Nanobody design against a DUF3575 domain-containing protein from Emticicia

Target sequence: MKQSFSFFISLFISFVCFSQEDRTSVIKVNASALAFKTYNIQFEKAFNKKFSFALGVSHRPEDRIPFATAIRKYVDAADEGIDYVSLKNVRKGEASMGLFKITPELRFYPGNKSSAPIGFYISLFGRYERFSGTLPVDVDMVYKGQPLRVELPVKTEFKTLSGGLMLGRQFRLGERFTLDWYIIGGYFGNVTVHGESNQDLSKYDDKFISDLRQNILDTFQINEAYLALQVDKQGVRIDNARRLKYLNLRGFGLNLGYRF

Starting nanobody, numbered sequentially along the chain: QVQLQESGGGLVQPGGSLRLSCAASGRTFSGAIMSWFRQAPGKEREFVAVAALLDGIAFYADSVQGRFTVSRDDAKNTVYLQMNSLKPEDTAVYYCAIIVPSADDEAELYWGQGTQVTVSA

A model of the two together, with the target as the first chain:
Amino acid sequence: MKQSFSFFISLFISFVCFSQEDRTSVIKVNASALAFKTYNIQFEKAFNKKFSFALGVSHRPEDRIPFATAIRKYVDAADEGIDYVSLKNVRKGEASMGLFKITPELRFYPGNKSSAPIGFYISLFGRYERFSGTLPVDVDMVYKGQPLRVELPVKTEFKTLSGGLMLGRQFRLGERFTLDWYIIGGYFGNVTVHGESNQDLSKYDDKFISDLRQNILDTFQINEAYLALQVDKQGVRIDNARRLKYLNLRGFGLNLGYRF
Amino acid sequence: QVQLQESGGGLVQPGGSLRLSCAASGRTFSGAIMSWFRQAPGKEREFVAVAALLDGIAFYADSVQGRFTVSRDDAKNTVYLQMNSLKPEDTAVYYCAIIVPSADDEAELYWGQGTQVTVSA
């Protein structure tokens, strides 16, 4: 697969030719996303000289978080920006994450020298994201005078539904190819949080269950106005207690497209 | 017209290092995409690395990931390829390629003449 990507880049450059035909459809791949093991395909179809529709799908299979210093830095910074939970006590080296996105877009091409899908554009888009992962969490307890470590591998799921705007520019490159530059944009919406660790805790009394719940709240600094924690004899559940807002950036990307 | 001049090739022992440079002339290339390709004897030209438009972001072929580093100096219109831990299979002619976008929504691809890199004991 990765050798196939290098081959496609080489093949793409070799086929740069003059174009004489009005091609209104484009299929694209995001070259920059492959560095993060993220596979991205977008289809775009112009339906008149000024407008097009695009649909993108992205997927990152669940895998350990990459050990790139820049990526780890941004993950740690994002954690510091959240004030209703602290993840300082999670064993991040054993964490995993996956991602799935669907992004429908309507693009407006205001320029007069080229027709959609070529030129500067303003994109109005929606986005569904599903972020999934496993967080290895341990909680130290005392039961009947004996130290006890409760191991809680928490399976997490974040689902977002958002809308946004993006500015970009798509260039014709020879006869059949395009270069689609996602310049800058942002999107805003809601996130649904779910976490669970299925554990048989039925051998412990109600005081232990209550102490475990309090220990989890204290250790992770959970603000119960935002996140609901449930601990019972079947395990641990975390859900959002209220609507949580989601804001993110889109852009700074480059897509290689083929017109047809 | 855009002219590209590669330099820095040569003969090196396995495990050694080289730094290739590609200087672009003819006009200022703010916004150009600068990349490296290579072609071994009897093989097709293959992708090596590309410097993204954003500083500090680059993409590499799997065969060179972790050993090669691409960078650019926009003030000098120059892209660099630092090649470390060189192997005999890295022997090839290395080509600089740039894509120059224009105000007419066209992009043009330019190639350099190539510079030979040979890794041999």

Every structure and outcome here is computed, and none rests on a binding measurement.

Round 1 applies L54->I + P101->F + A103->D to the starting nanobody. In CDR2, L54 rests on the target's F252; in CDR3, P101 touches target F171 and A103 makes a backbone hydrogen bond to target R169. The variant is more likely to bind, by the model, and becomes the template. F101 spans both F171 and L179, and D103 adds a backbone bond to target K113, while I54 has no steady partner and binder F59 leaves target S32. Wider coverage of hydrophobic surface and an acid near basic residues could both help.

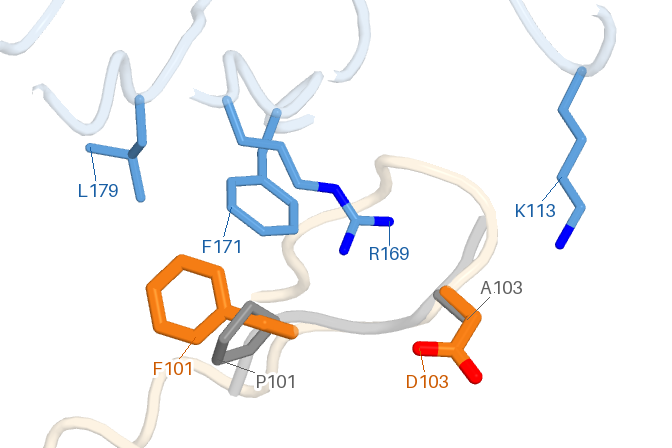
P101->F and A103->D beside target K113, R169, F171 and L179, with old side chains gray, new ones orange and target residues blue. Here and below, any dashes link polar atoms that lie close in one sampled model; the discussion ignores those that don't recur across predictions.

Round 2 tries I33->L + D104->Q + D105->G. I33 in CDR1 grazes target L254, and D104 in CDR3 brushes K113, S114 and R169. Its neighbor D105 forms a salt bridge with target R169, hydrogen-bonds to S114, lies against I118 and G119, and pairs backbones with R172. The set is predicted to be severely damaging and is dropped. The model cannot place the binder reliably, plausibly because glycine removes all of D105's side-chain contacts and loosens the loop.

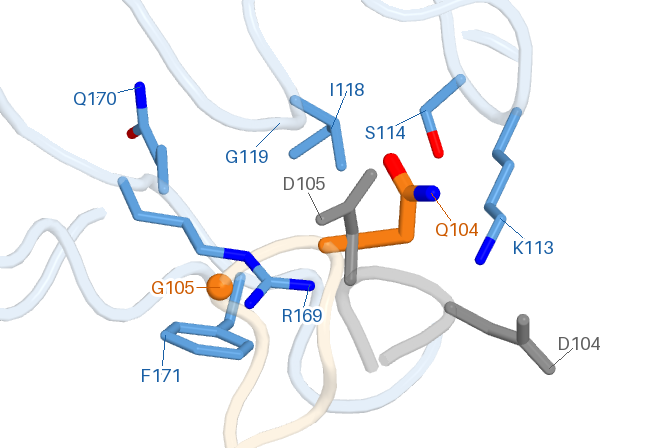
D105->G and D104->Q laid onto the template's pose, near target K113, S114, I118 and R169.

Round 3 combines F59->L + D103->T + D104->V + A107->R. F59 in CDR2 has no steady contact, D103 and D104 face the target's K113 and R169, and A107 in CDR3 touches target L173 while pairing backbones with R172. By the model, this variant is far less likely to bind. No dependable pose emerges. Losing two acids and adding an arginine may suit this basic region poorly.

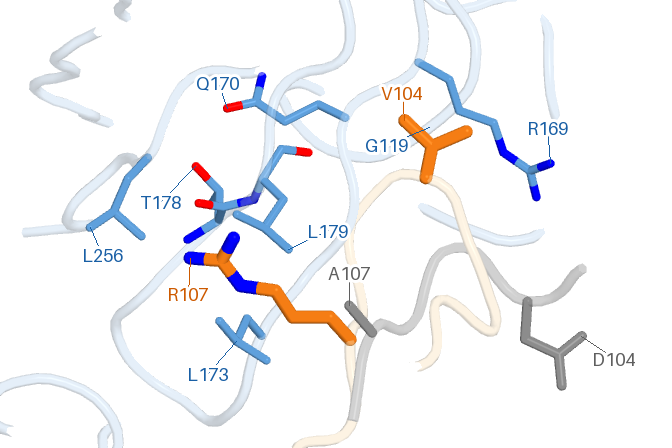
A107->R and D104->V laid onto the template's pose, near target R169, L173 and L179.

Round 4 tests F59->L + S102->V + D105->Y. F59 is free of the target, S102 in CDR3 has a backbone bond to target R169, and D105 holds the salt bridge to it. The mutations are predicted to be tolerated, without gain, so the template stays. In a shifted pose, Y105 lies against target K113, S114, I118 and G119 and keeps the backbone pairing with R172. L59 reaches target L34, and the backbone bonding to R169 passes from binder positions 102 and 103 to D104. The salt bridge is apparently dispensable here, perhaps because the ring's packing compensates.

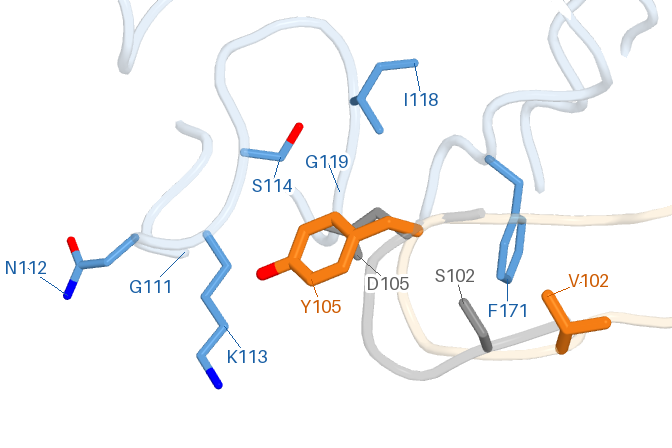
D105->Y and S102->V beside target K113, S114, I118 and G119.

Round 5 brings A58->T + V100->L + F101->L + E106->Y. A58 in CDR2 and V100 in CDR3 have no stable partners, F101 covers target F171 and L179, and E106 lies along target R172 in a salt bridge. The variant is about as likely to bind as the template, by the model, and is not kept. L101 reaches only F171, Y106 still rests on R172, and T58 and L100 stay clear of the target. Binder L53 picks up target W181, which may offset the losses.

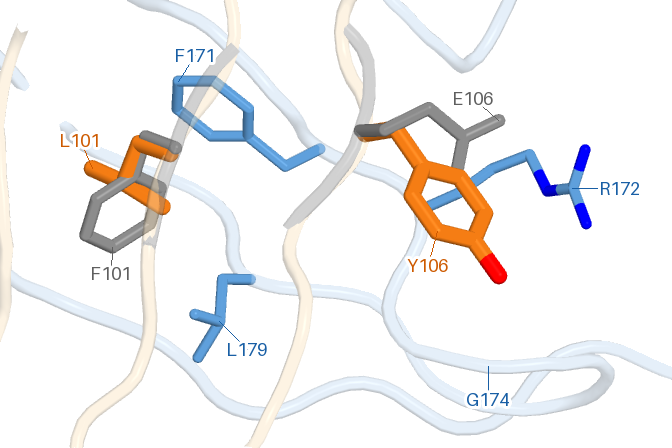
E106->Y and F101->L beside target F171, R172 and L179.

Round 6 pairs F101->Y + E108->Y in CDR3, where F101 sits on target F171 and L179 and E108 only skims L173. Heavy damage is predicted, and the pair is discarded. The binder has no trustworthy placement. A hydroxyl at 101 may be costly to bury among hydrophobic residues, though the bulk or lost charge at 108 could also be responsible.

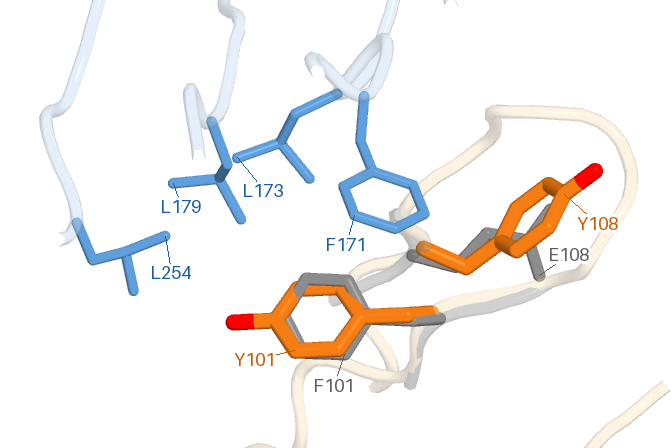
F101->Y and E108->Y near target F171, L173 and L179.

Round 7 makes F59->A + F101->M + S102->E + E106->S. F59 has no lasting contact, while the other three engage a target strand: F101 at F171 (and nearby L179), S102 at R169 and E106 at R172. The model predicts that the set is tolerated, and the template is unchanged. M101 holds F171, E102 retains the backbone bond, and S106 keeps only a faint touch. Binder I33 and L53 settle on target L254 and W181. As in round 5, the salt bridge at 106 seems optional.

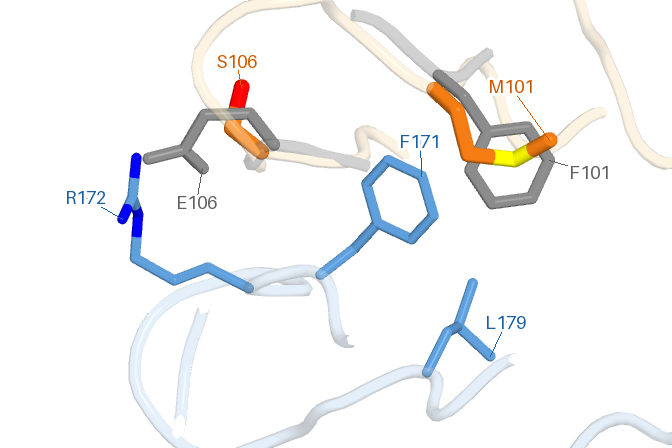
E106->S and F101->M beside target F171, R172 and L179.

Round 8 introduces F101->L + D103->P + L109->H. F101 contacts target F171 and L179, D103 has backbone bonds to K113 and R169, and L109 in CDR3 grazes L173. The result is less likely to bind, by the model, and is set aside. The pose moves: L101 loses L179, P103 loses K113, and binder S102 loses its bond to R169, while H109 still skims L173. Since leucine at 101 was tolerated in round 5, suspicion falls on proline constraining the loop, although H109 is not excluded.

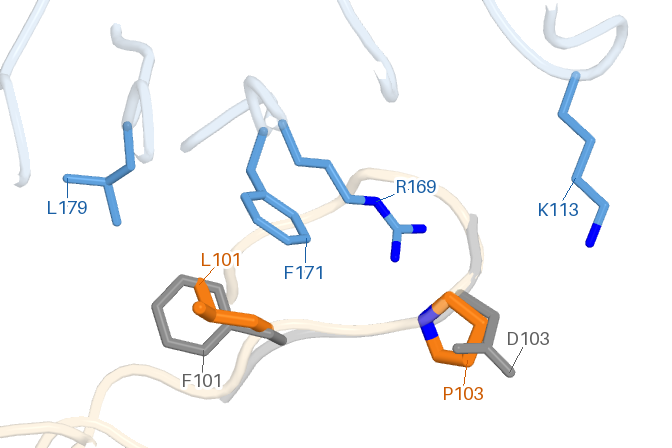
F101->L and D103->P beside target K113, R169, F171 and L179.

Round 9 tries S102->G + D105->G + E108->S. S102 and D105 both engage target R169, and E108 lies at the edge of L173. This combination is predicted to be strongly damaging and goes no further. No convincing complex forms. Two glycines probably make CDR3 too flexible, besides stripping the side chain at 105.

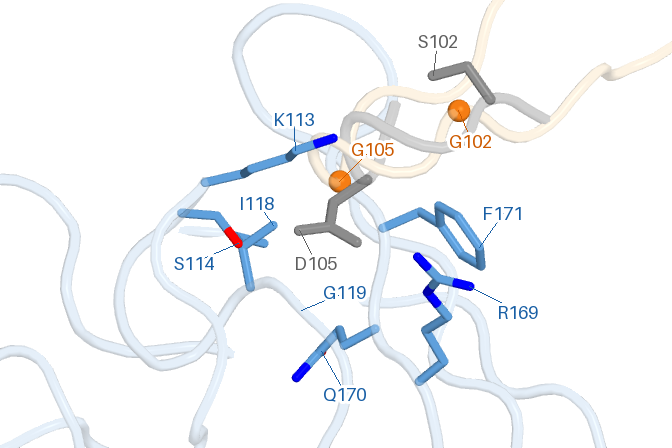
D105->G and S102->G near target K113, S114, I118 and R169.

Round 10 tests F59->T + E108->D, replacing one residue with no steady partner and another that brushes target L173. Both together are predicted to be tolerated, and the template stands. T59 remains out of contact and D108 still brushes L173, as might be expected of peripheral changes that preserve charge.

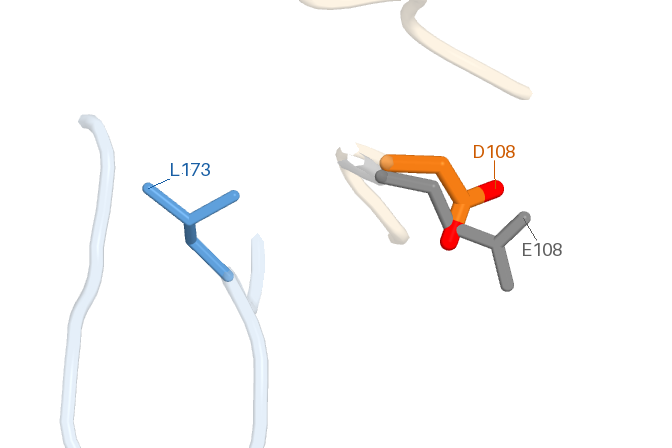
E108->D beside target L173.

Round 11 applies D103->K + D104->W + A107->D. The two aspartates lie by target K113 and R169, and A107 rests on L173 and bonds to the backbone of R172. The model makes this variant much less likely to bind, so it is dropped. Its position on the target is uncertain. Lysine may be repelled by the basic patch, tryptophan may crowd it, and aspartate is a poor partner for a leucine.

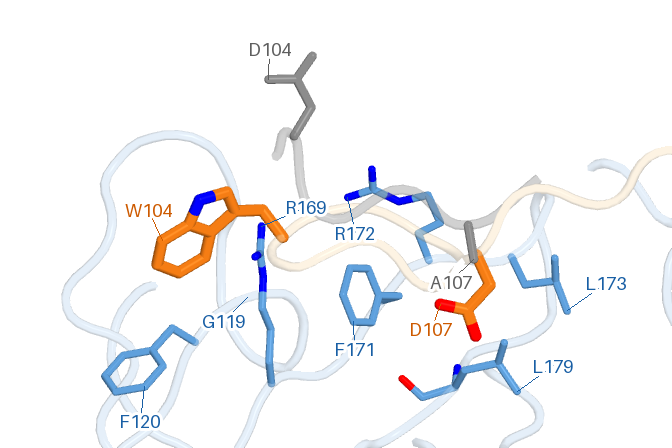
D104->W and A107->D laid onto the template's pose, near target R169, R172 and L173.

Round 12 combines I33->W + S102->N + D105->R + E108->Q. I33 and E108 lightly touch target L254 and L173, while S102 and D105 bond to R169. The predicted effect is very damaging, and the template is retained. No reliable pose is found. Arginine at 105 would face the like charges of target K113 and R169, a plausible cause among several.

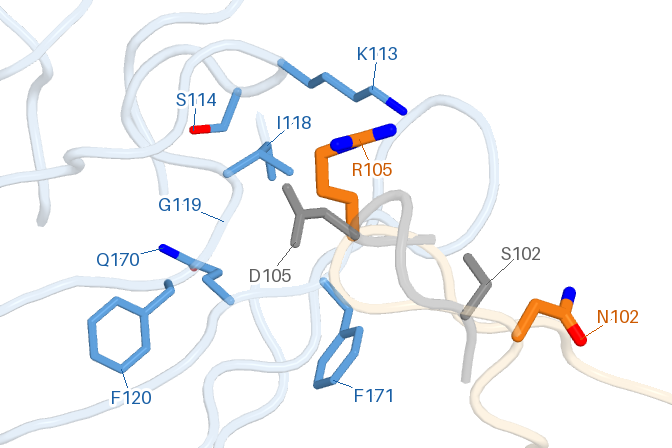
D105->R and S102->N near target K113, S114 and I118.

Round 13 makes A32->D + D55->V + A58->T + S102->R. A32 in CDR1 and D55 and A58 in CDR2 have no steady contacts, and S102 has its backbone bond to target R169. The set is predicted to be advantageous and becomes the template. V55 now lies on target F252 and G253, and binder I54 reaches W181. R102 keeps the backbone bond, while D32 and T58 touch nothing consistently. Replacing an acid with a hydrophobic side chain probably lets CDR2 settle on this nonpolar strand surface, though valine is not tested alone.

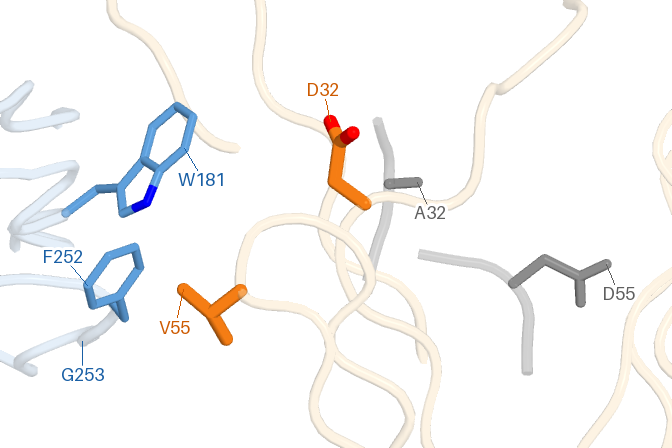
D55->V and A32->D with the old binder laid onto the new pose, showing target W181, F252 and G253.

Round 14 pairs A52->I + I57->R, at CDR2 positions without stable target contacts. By the model, the variant is more likely to bind, and it is carried forward as the template. I52 reaches target L254, and R57 skims S32 and F252. The larger side chain at 52 likely extends the hydrophobic contact beside V55, but arginine may contribute too.

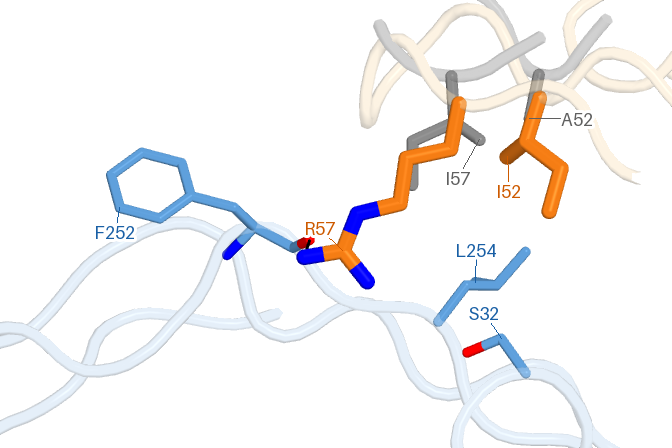
I57->R and A52->I beside target S32, F252 and L254.

Round 15 tests D105->T + A107->M. D105 engages target S114, G119 and R169, A107 touches L173, and both pair with the backbone of R172. Severe damage is predicted, and neither mutation is kept. The model finds no secure placement. Threonine offers neither aspartate's charge nor tyrosine's broad surface, and methionine may be too large where the backbones meet.

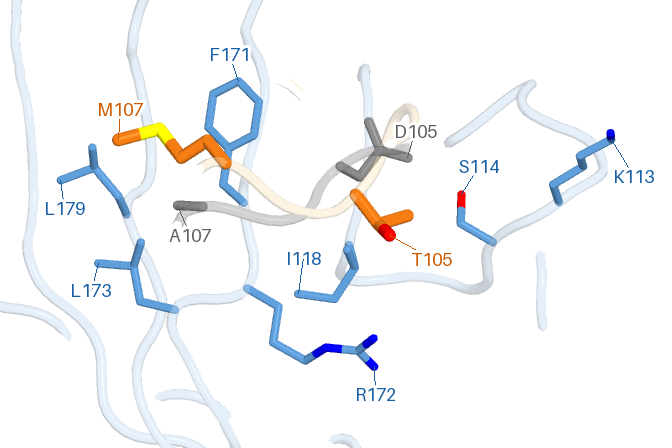
D105->T and A107->M near target S114, R172 and L173.

Round 16 brings I54->G + F59->H + F101->W + D105->P. In this template I54 contacts target W181, F59 touches S32, F101 covers F171 and L179, and D105 bonds to S114, R169 and R172. The variant is far less likely to bind, by the model, and is discarded. It has no credible pose. Proline lacks the amide hydrogen used in backbone pairing and glycine gives up the packing at 54, but with so many contacts altered the cause is unclear.

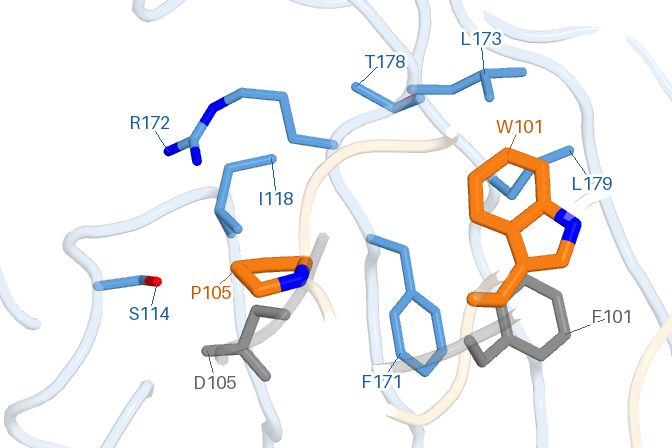
D105->P and F101->W laid onto the template's pose, near target S114, F171, R172 and L179.

Round 17 applies V55->D + F101->P, restoring two starting residues. V55 rests on target F252 and G253, and F101 on F171 and L179. The reversal is predicted to be highly damaging, and the template stays. D55 only grazes F252, and P101 keeps F171 but loses L179. This supports the value of hydrophobic coverage at these sites without separating their shares.

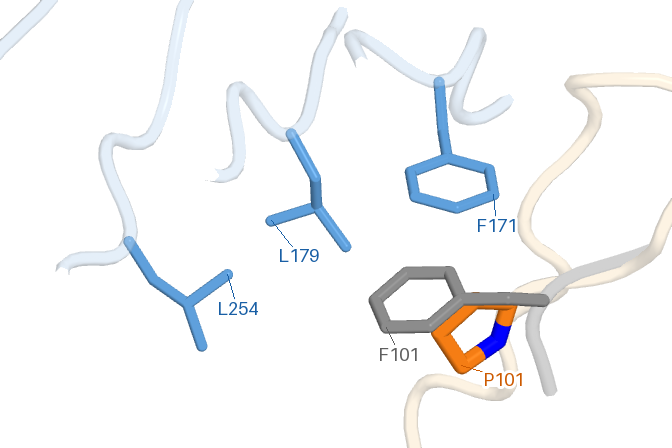
F101->P beside target F171, L179 and L254.

The best design is the round 14 template, which carries the mutations of rounds 1, 13 and 14. It is far more likely to bind than the start, by the model, though the predicted interface is only moderately confident.

Final sequence: QVQLQESGGGLVQPGGSLRLSCAASGRTFSGDIMSWFRQAPGKEREFVAVAILIVGRTFYADSVQGRFTVSRDDAKNTVYLQMNSLKPEDTAVYYCAIIVFRDDDEAELYWGQGTQVTVSA

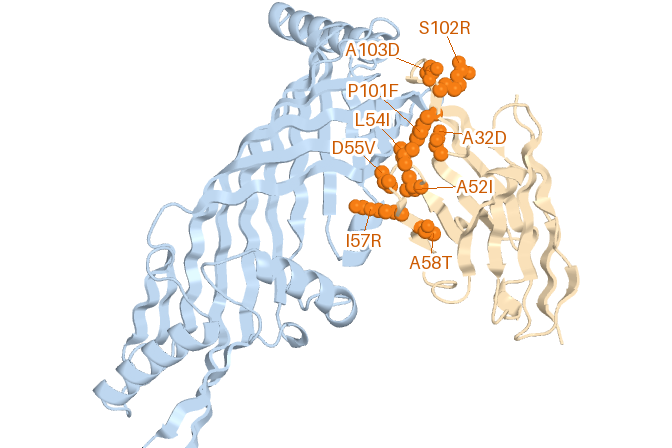
The whole final complex, with the target pale blue, the binder pale orange and side chains that differ from the start as orange spheres.

The predictions favor a binder that covers the target's hydrophobic strands and also engages the basic region beside them. For the hydrophobic part, they favor isoleucine at binder 33 and 52 against target L254, isoleucine at 54 against W181, and valine at 55 against F252 and G253. Binder I99 meets L179, and phenylalanine at 101 spans F171 and L179. Leucine and methionine at 101 appear in tolerated variants, whereas tyrosine and tryptophan appear only in damaging ones.

For the polar part, the predictions favor a CDR3 whose backbone bonds to target R169 through 102 and 103, and to R172 through 105 and 107. Aspartate suits 105, facing S114 and R169, with tyrosine the only tolerated substitute seen. Alanine at 107 and aspartate at 104 are best kept, since every variant altering either is predicted to be damaging. Positions 59, 102 and 106 accept varied side chains. The predictions argue against glycine or proline within 102 to 105, positive charge at 103 or 105, and larger residues at 107, although each warning comes from mutations made in combination.